# Reading an Interface: A Small Binder on a SpoVT/AbrB-like Domain

Our target is a SpoVT/AbrB-like domain protein from Candidatus Lokiarchaeota. Our binder is a single chain of 87 residues.

Target sequence: MYQNLKETEILKIDSRGRIVIPRSMRKALGLKENSYIMLISDSEENELRIIPLPFSEDQTFMRIKVIIPDTPGALSQVSKVFGELGLSLLYGQTVVIKKGQTAEWSVISPIPEMPVDDFEKILIEKGNAISVHVERPMKSKMI

Starting binder sequence: SDDRRRSADDRRRAELFARGSDLRADHVFRNGNVTVKFRLRAGSRRYRLRRRARVRSEADAYALVDRLLTQVRRGDLDALDVEDVDD

The two are predicted to dock like this:
Amino acid sequence: MYQNLKETEILKIDSRGRIVIPRSMRKALGLKENSYIMLISDSEENELRIIPLPFSEDQTFMRIKVIIPDTPGALSQVSKVFGELGLSLLYGQTVVIKKGQTAEWSVISPIPEMPVDDFEKILIEKGNAISVHVERPMKSKMI
Amino acid sequence: SDDRRRSADDRRRAELFARGSDLRADHVFRNGNVTVKFRLRAGSRRYRLRRRARVRSEADAYALVDRLLTQVRRGDLDALDVEDVDD
């Protein structure tokens, strides 16, 4: 069977802010019990995107904001550090802060097997990051 | 003349973007594809630009994102599709 139609469902958010993703939508996205999903809110478009992640266990993640030069090759240089450390990134956002000078690269990353301070130093020294901010680890939330 | 008008409009948008700093790029790598969506504001208009490409690795995906960012910063939008223009 060829499935090329958009599915639509109307859901009611409960008192705890929860929804149940319909079974047909979970099947279409390959979601199973304990699958990870990333939620991306877009208040300008009044939308919430749900993106499946290839991680399937109780994995801890961190959000990292990196200030990099706003120059050619800067994003490649900093992202290469993650690849060398075996940290697979599925989503990133780059926002130019000051044209020709700085941009902010925000990612959700697995936790590296090293102290955060050491990881930040590597991003600065090898990745040519100007500054690095690691937010507290994100935990999976009960659905 | 349609081609000339369209090219001049494209250059004007690129010039406004090159002077502005309201550039945001979201990028997702999944199933051997990278999708990059740019959002930029030029004057009173918001532009949504998109590129999807097959890539062999995350490193290649980020190299593409970096190249597209560089091209957009120079006002070169040829590699991107305009998804939406909102006044």
């Amino acid at each position: 069977m060829y499935q090329n139609l958009k599915e639509t469902e109307i859901l009611k958010i409960d008192s705890r802010g929860r929804i149940v993703i319909p079974r047909s939508m979970r099947k279409a996205l390959g979601l199973k019990e304990n699958s990870y999903i990333m939620l991306i809110s877009d208040s300008e478009e009044n939308e919430l995107r749900i993106i499946p992640l290839p991680f399937s266990e109780d994995q801890t993640f961190m959000r990292i904001k990196v200030i990099i030069p706003d120059t050619p090759g800067a994003l490649s240089q900093v992202s290469k550090v993650f690849g060398e450390l075996g940290l697979s990134l599925l989503y990133g956002q780059t926002v130019v802060i000051k044209k020709g000078q700085t941009a902010e690269w925000s990612v959700i990353s697995p936790i590296p097997e090293m102290p955060v301070d050491d990881f930040e130093k590597i991003l600065i020294e090898k990745g040519n990051a100007i500054s690095v901010h690691v937010e507290r680890p994100m935990k999976s939330k009960m659905i | 003349s349609d081609d000339r008008r369209r090219s001049a409009d494209d250059r004007r948008r690129a010039e406004l973007f090159a002077r502005g700093s309201d550039l945001r790029a979201d990028h997702v790598f999944r199933n051997g594809n990278v999708t990059v969506k740019f959002r930029l504001r030029a004057g009173s208009r918001r532009y949504r630009l998109r590129r999807r490409a097959r890539v062999r690795s995350e490193a290649d995906a980020y190299a593409l994102v970096d190249r597209l960012l560089t091209q957009v910063r120079r006002g070169d939008l040829d590699a991107l599709d305009v998804e939406d223009v909102d006044d």

How does the starting design sit? Its first strand runs beside a target strand, and backbone hydrogen bonds link binder L23, A25, H27 and F29 to target V96, T94, G92 and L90. Its second helix covers another patch: Y62 packs on the target's L75, S79, L89 and W105, D66 hydrogen-bonds around G73 to S76, and R73 pairs with D70. On strands 2 and 3, arginines R39, R46 and R48 face the target's acidic D42, E44 and E45.

Every structure and outcome here is computed, not measured, so any predicted effect on binding may be mistaken.

Each step changes the best design so far. What would you expect each time?

## The first strand and the second helix

What happens if the histidine in the middle of strand 1 becomes lysine, H27K?

Result: H27K is predicted to weaken binding greatly, so the starting design stays. H27 bonds to the target's G92 through both backbone and side chain, and packs on it. The mutant has no reliably placed pose, so its contacts can't be read. Lysine's long, charged side chain may suit this spot poorly.

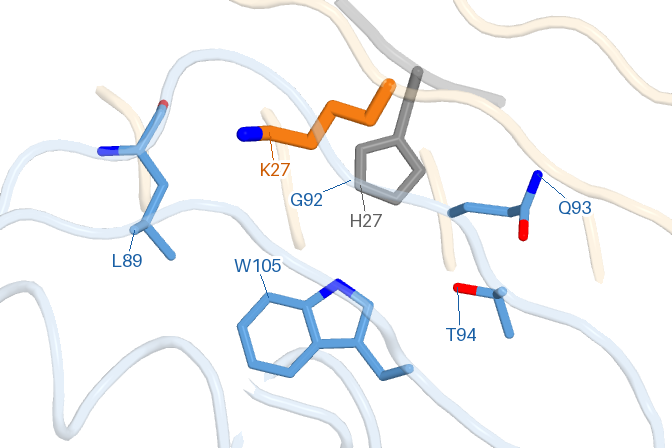
Close-up of H27K laid onto the earlier design's pose, with the old side chain gray, the new one orange and target residues, including G92 and W105, blue. Dashes in these pictures mark polar contacts in a single prediction; a bond that most other predictions lack is treated as absent in the text.

Now two changes on helix 2: can it take D66K + R73Q?

Result: the pair is expected to be a far weaker binder and is set aside. D66 hydrogen-bonds to the backbone of the target's G73, A74, L75 and S76 and to the S76 side chain, while R73 forms a salt bridge with D70. The new pose is too uncertain to show what survives. One mutation reverses a charge and the other removes one, which may be the trouble, but the two can't be separated.

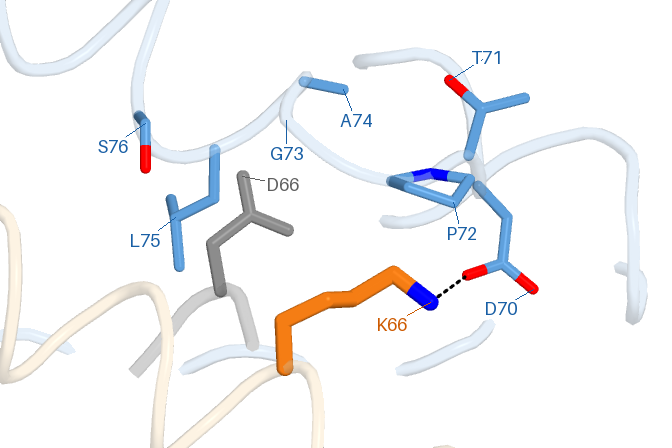
Close-up of D66K, with target residues D70 to S76.

Between those two positions lies T70. What does trimming it, T70A, do?

Result: T70A is predicted to strengthen binding and becomes the best design so far. T70 packs on the target's P72; A70 only grazes it, and D66 loses its bond to the A74 backbone. Fewer contacts don't explain a gain. Perhaps a small, nonpolar side chain simply suits the proline better.

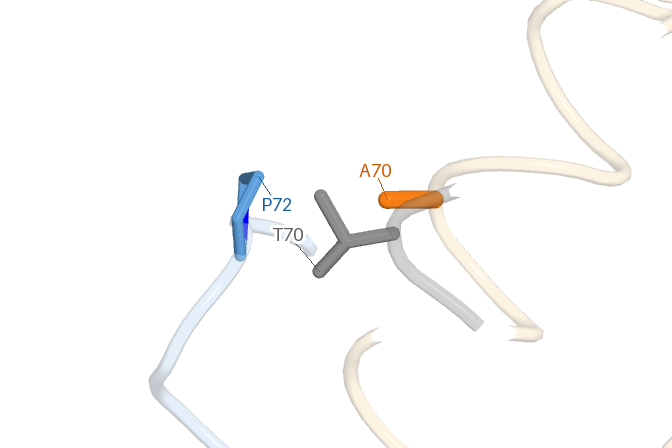
Close-up of T70A beside the target's P72.

## The loop and the neighboring strands

Can the loop before strand 1 lose its leucine while position 70 turns polar, as L23A + A70S?

Result: this double mutant is expected to be a much weaker binder, and A70 stays. L23 packs on the target's V96 and shares a backbone bond with it. No dependable pose emerges for the mutant. Alanine offers less nonpolar surface to V96, a possible cause, though A70S could also contribute.

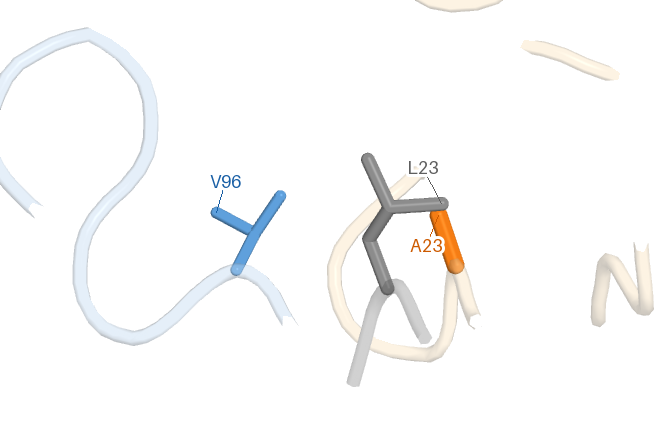
Close-up of L23A beside the target's V96.

On strand 2, does it matter which positive residue we use? Try K37R.

Result: K37R is predicted to weaken binding, so lysine remains. K37 already sits near the target's R49, a like charge, and arginine leaves that mismatch in place. Elsewhere, D26 trades its hydrogen bonds to Y91 and Q93 for a salt bridge with R49, and A18 loses its backbone bond to K99. Those losses may outweigh the new salt bridge.

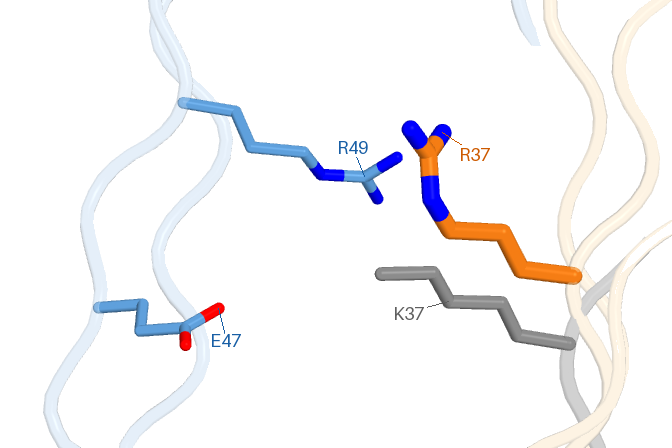
Close-up of K37R near the target's E47 and R49.

Back on strand 1, is the charge of D26 needed, or will D26T do?

Result: D26T is expected to be a far weaker binder and is not kept. D26 hydrogen-bonds to the target's Y91 and Q93 and packs on Y91. The threonine version has no trustworthy pose to compare. The loss of negative charge is a plausible reason.

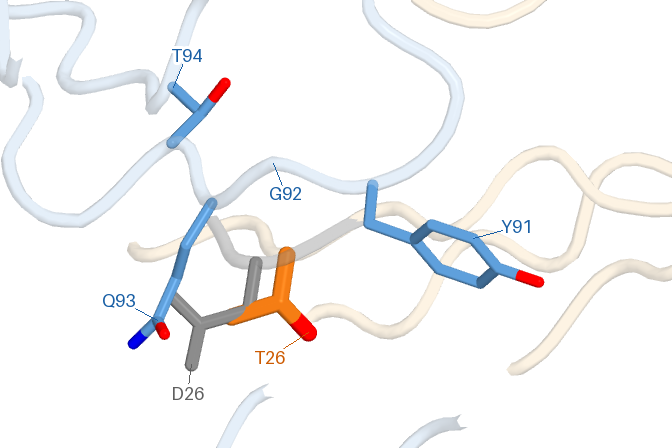
Close-up of D26T, with target residues Y91, G92, Q93 and T94.

Next door, could a bigger nonpolar side chain help? The mutation is A25L.

Result: A25L is predicted to weaken binding, and alanine stays. The backbone bond to the target's T94 holds, and L25 even packs on T94. Yet D26 again swaps its bonds to Y91 and Q93 for a salt bridge with R49, and D66 loses its bond to the G73 backbone. The added bulk may disturb its surroundings.

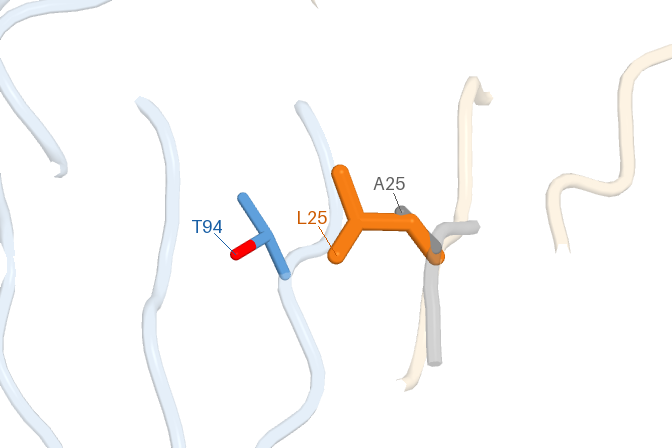
Close-up of A25L beside the target's T94.

What if helix 1 and strand 1 change together, R19N + R24K?

Result: the pair is expected to be a weaker binder and goes no further. R19 only brushes the target's K99, and N19 has no steady contact. K24 keeps R24's packing on Q93 and V95. A18 loses its backbone bond to K99, while D26 gains a salt bridge with R49 and E58 gains packing on L89. These mixed changes don't settle the cause, or which mutation matters.

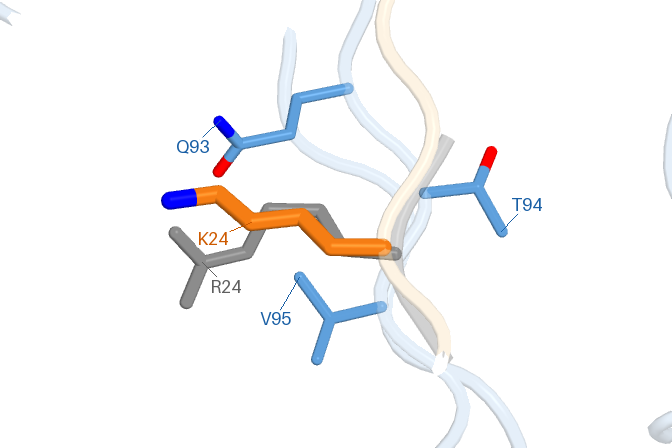
Close-up of R24K, with target residues Q93, T94 and V95.

## The second helix beside target residues 87 to 89

Can strand 1 take a charge while helix 2 gives one up, as V28R + E58V?

Result: this pair is predicted to weaken binding greatly and is dropped. V28 packs on the target's Y91; R28 makes only slight contact with I51, L90 and Y91. E58 hydrogen-bonds to S88 and to the L89 backbone, whereas V58 just packs on L89. Valine's side chain can't hydrogen-bond, a likely cost, but V28R may share the blame.

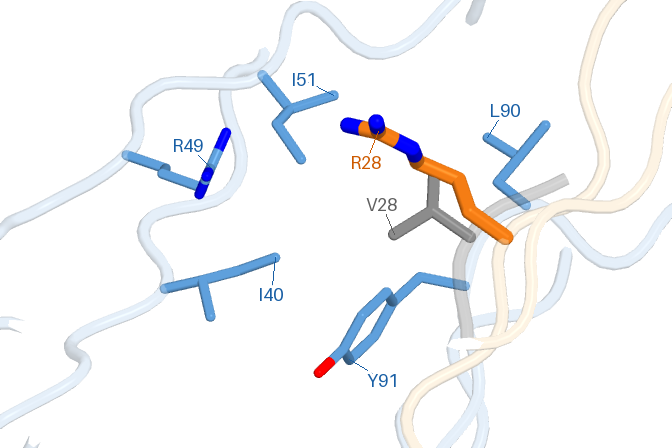
Close-up of V28R, with target residues including I51, L90 and Y91.

Suppose position 58 stays polar but loses its charge: E58Q?

Result: E58Q is expected to be a stronger binder and is the best design so far. E58's bond to the S88 side chain goes, but Q58 hydrogen-bonds to the backbone of both L87 and L89 and packs on S88 and L89. A neutral side chain that can still hydrogen-bond seems to fit this loop.

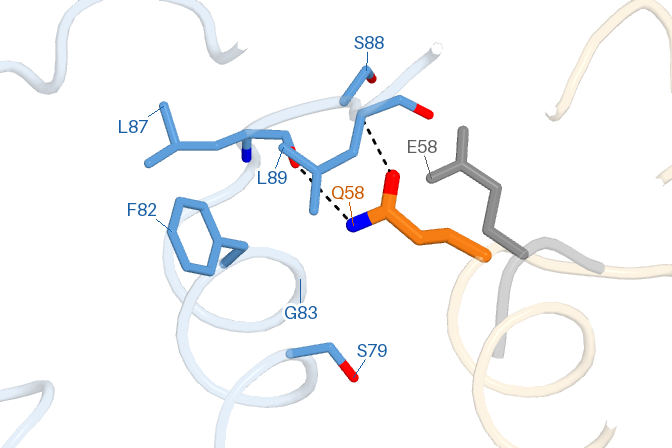
Close-up of E58Q, with target residues including L87, S88 and L89.

One turn along the helix sits a tyrosine. Can a polar, non-aromatic residue replace it, Y62Q?

Result: Y62Q is predicted to weaken binding greatly, so tyrosine stays. Y62 packs on the target's L75, S79, L89 and W105. With glutamine, the modelled pose is too unsure to interpret. Losing a broad aromatic surface from this largely nonpolar patch is the likely problem.

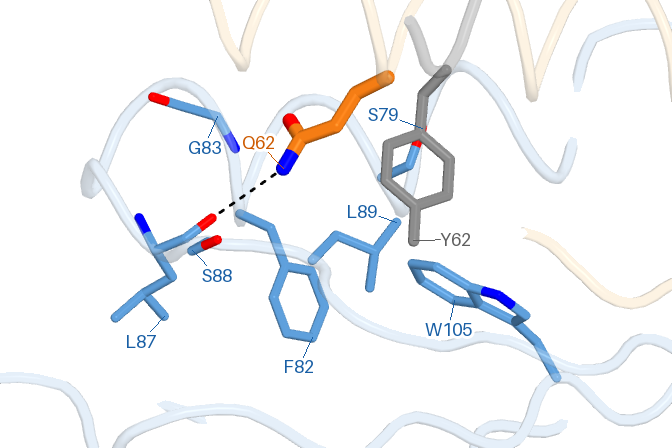
Close-up of Y62Q, with target residues including S79, L89 and W105.

## The first helix and the strand edge

Does helix 1 care whether position 19 is charged or aromatic? The mutation is R19F.

Result: R19F is expected to bind about as well as before, so it isn't carried forward. Both side chains only skim the target's K99. R73 gains packing on T71 and a backbone bond to K99, while H27 loses its side-chain bond to the G92 backbone. Such light contact may leave position 19 little influence.

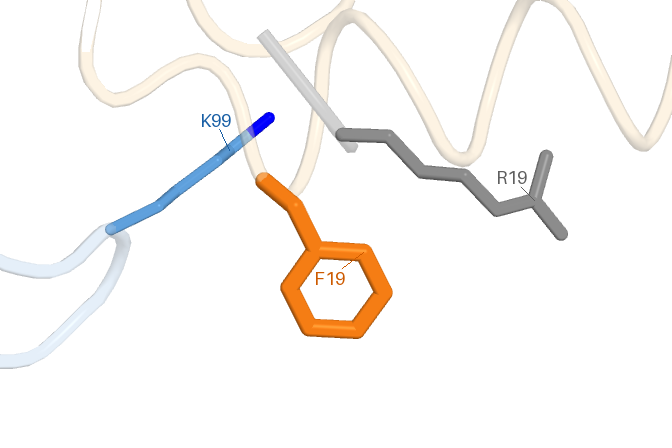
Close-up of R19F beside the target's K99, with the old binder laid onto the new pose.

What do two changes along strand 1, R24D + F29L, do?

Result: the double mutant is predicted to be a weaker binder, and both original residues stay. R24 now pairs with the target's E44 and packs on V95; D24 instead hydrogen-bonds to Q93. L29 keeps the backbone bond to L90. R41 picks up a salt bridge with E44, but Q58 stops packing on S88. Reversing the charge at 24 near an acidic residue may hurt, though F29L isn't ruled out.

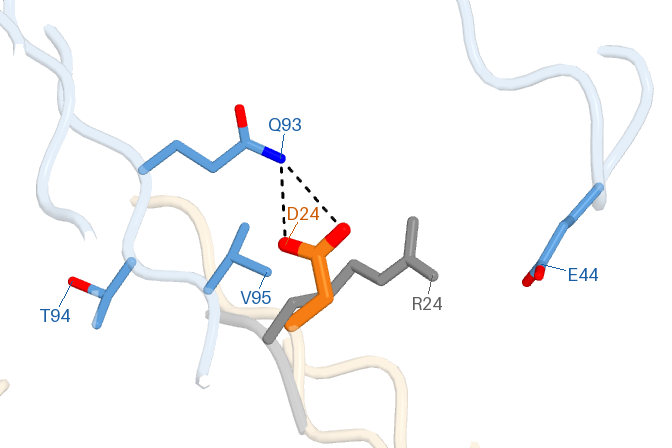
Close-up of R24D, with target residues E44, Q93, T94 and V95.

Here is threonine at 26 again, now with a charge reversal on strand 3: D26T + R48E?

Result: the combination is expected to be a far weaker binder and is rejected. T26 packs on the target's Y91 and Q93 but lacks D26's hydrogen bonds. R48 has a salt bridge with E45; E48 has no steady contact. A negative residue can't pair with E45, a probable cost on top of any from D26T.

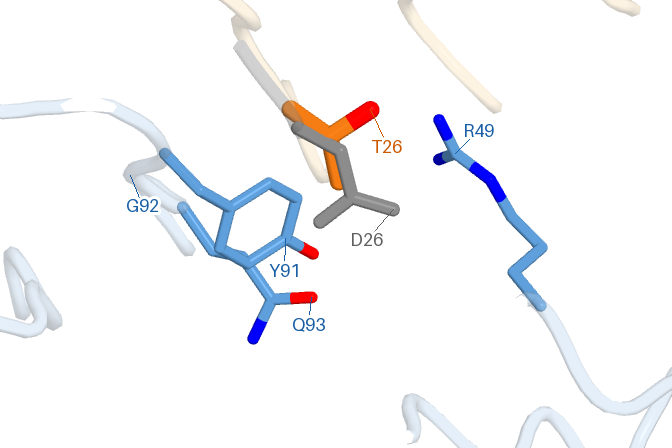
Close-up of D26T, with target residues R49, Y91, G92 and Q93.

Does A25L fare differently now that helix 2 has changed?

Result: no; A25L is predicted to weaken binding greatly, and alanine stays again. L25 keeps the backbone bond to the target's T94 and packs on it, but L69 on helix 2 loses its own packing there. The larger side chain may be crowding the space around T94.

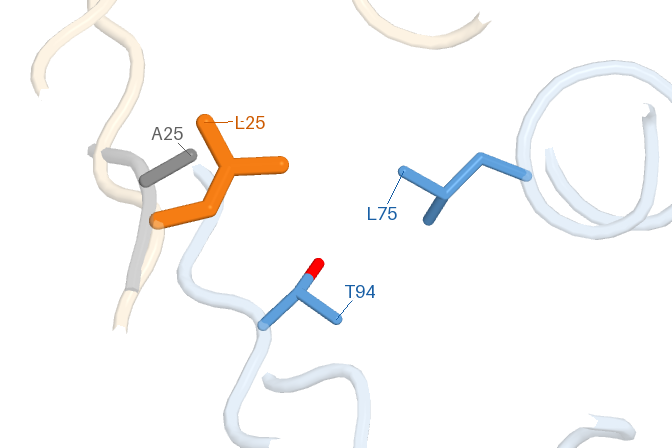
Close-up of A25L, with target residues L75 and T94.

## The strand center and the helix flank

Position 27 returns with a small, uncharged residue, and helix 2 gains an acid: what does H27T + A59D do?

Result: the pair is predicted to strengthen binding and becomes the best design so far. T27 keeps the backbone bond to the target's G92 but not histidine's side-chain bond or packing. A59 touches nothing steadily, whereas D59 packs on K80, an opposite charge that may help. Y62 loses its packing on L89. Neither mutation can claim the gain alone.

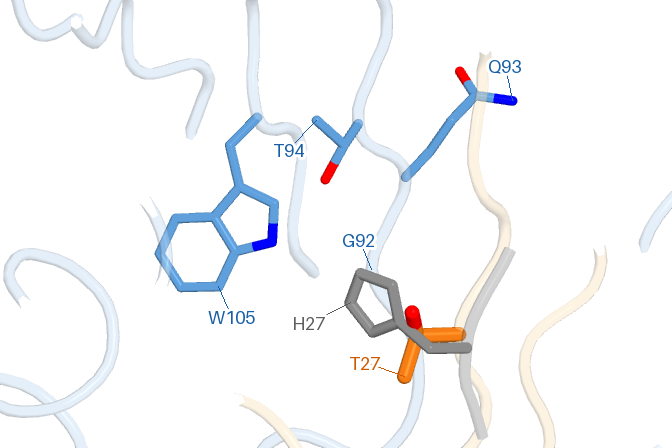
Close-up of H27T, with target residues G92, Q93, T94 and W105.

And near the start of the chain, does D2R matter?

Result: D2R is expected to leave binding about the same, so D2 stays. Neither residue has steady contact with the target, which fits the lack of effect.

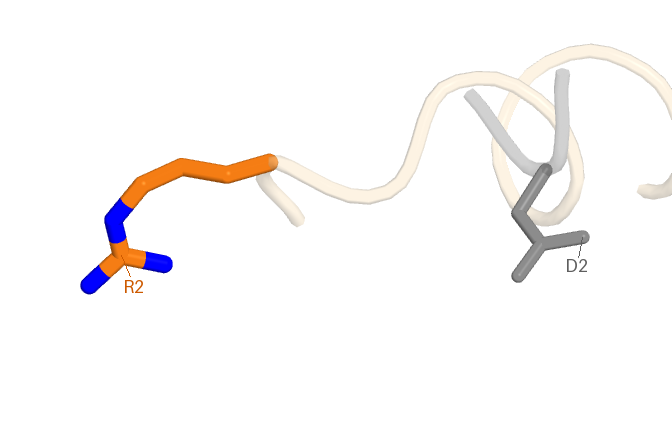
Close-up of D2R, with the old binder laid onto the new pose and no target residue near enough to draw.

## The finished design

The overall best carries T70A, E58Q, H27T and A59D, and is predicted to bind far more strongly than the start.

Final binder sequence: SDDRRRSADDRRRAELFARGSDLRADTVFRNGNVTVKFRLRAGSRRYRLRRRARVRSQDDAYALVDRLLAQVRRGDLDALDVEDVDD

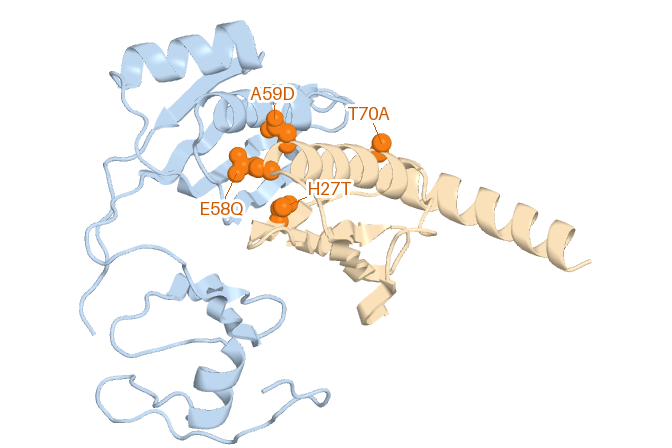
The whole final complex, target pale blue and binder pale orange, with the side chains that differ from the start as orange spheres.

## What this target wants from a binder

The predictions favor a strand laid along target residues 90 to 96, bonded through its backbone at 23, 25, 27 and 29. Position 25 should stay small, since leucine does worse both times. Position 26 favors aspartate. Position 27 does poorly with lysine; threonine is acceptable, though its gain came alongside A59D.

On helix 2, the predictions favor aromatic Y62 against L75, S79 and W105, and a neutral hydrogen-bonding residue at 58 for the loop at 87 to 89. Small, nonpolar alanine suits 70. D66 and R73 look worth keeping, though they were only tested together, and an acid at 59 may help near K80.

Near the target's acidic D42, E44 and E45, positive residues at 24, 39 and 48 make sense, but 24 and 48 changed only in combinations and 39 never did. Avoid bulk at 25, lost charge at 26 and a lost aromatic at 62. Positions 2 and 19 appear to matter little, judging by D2R and R19F.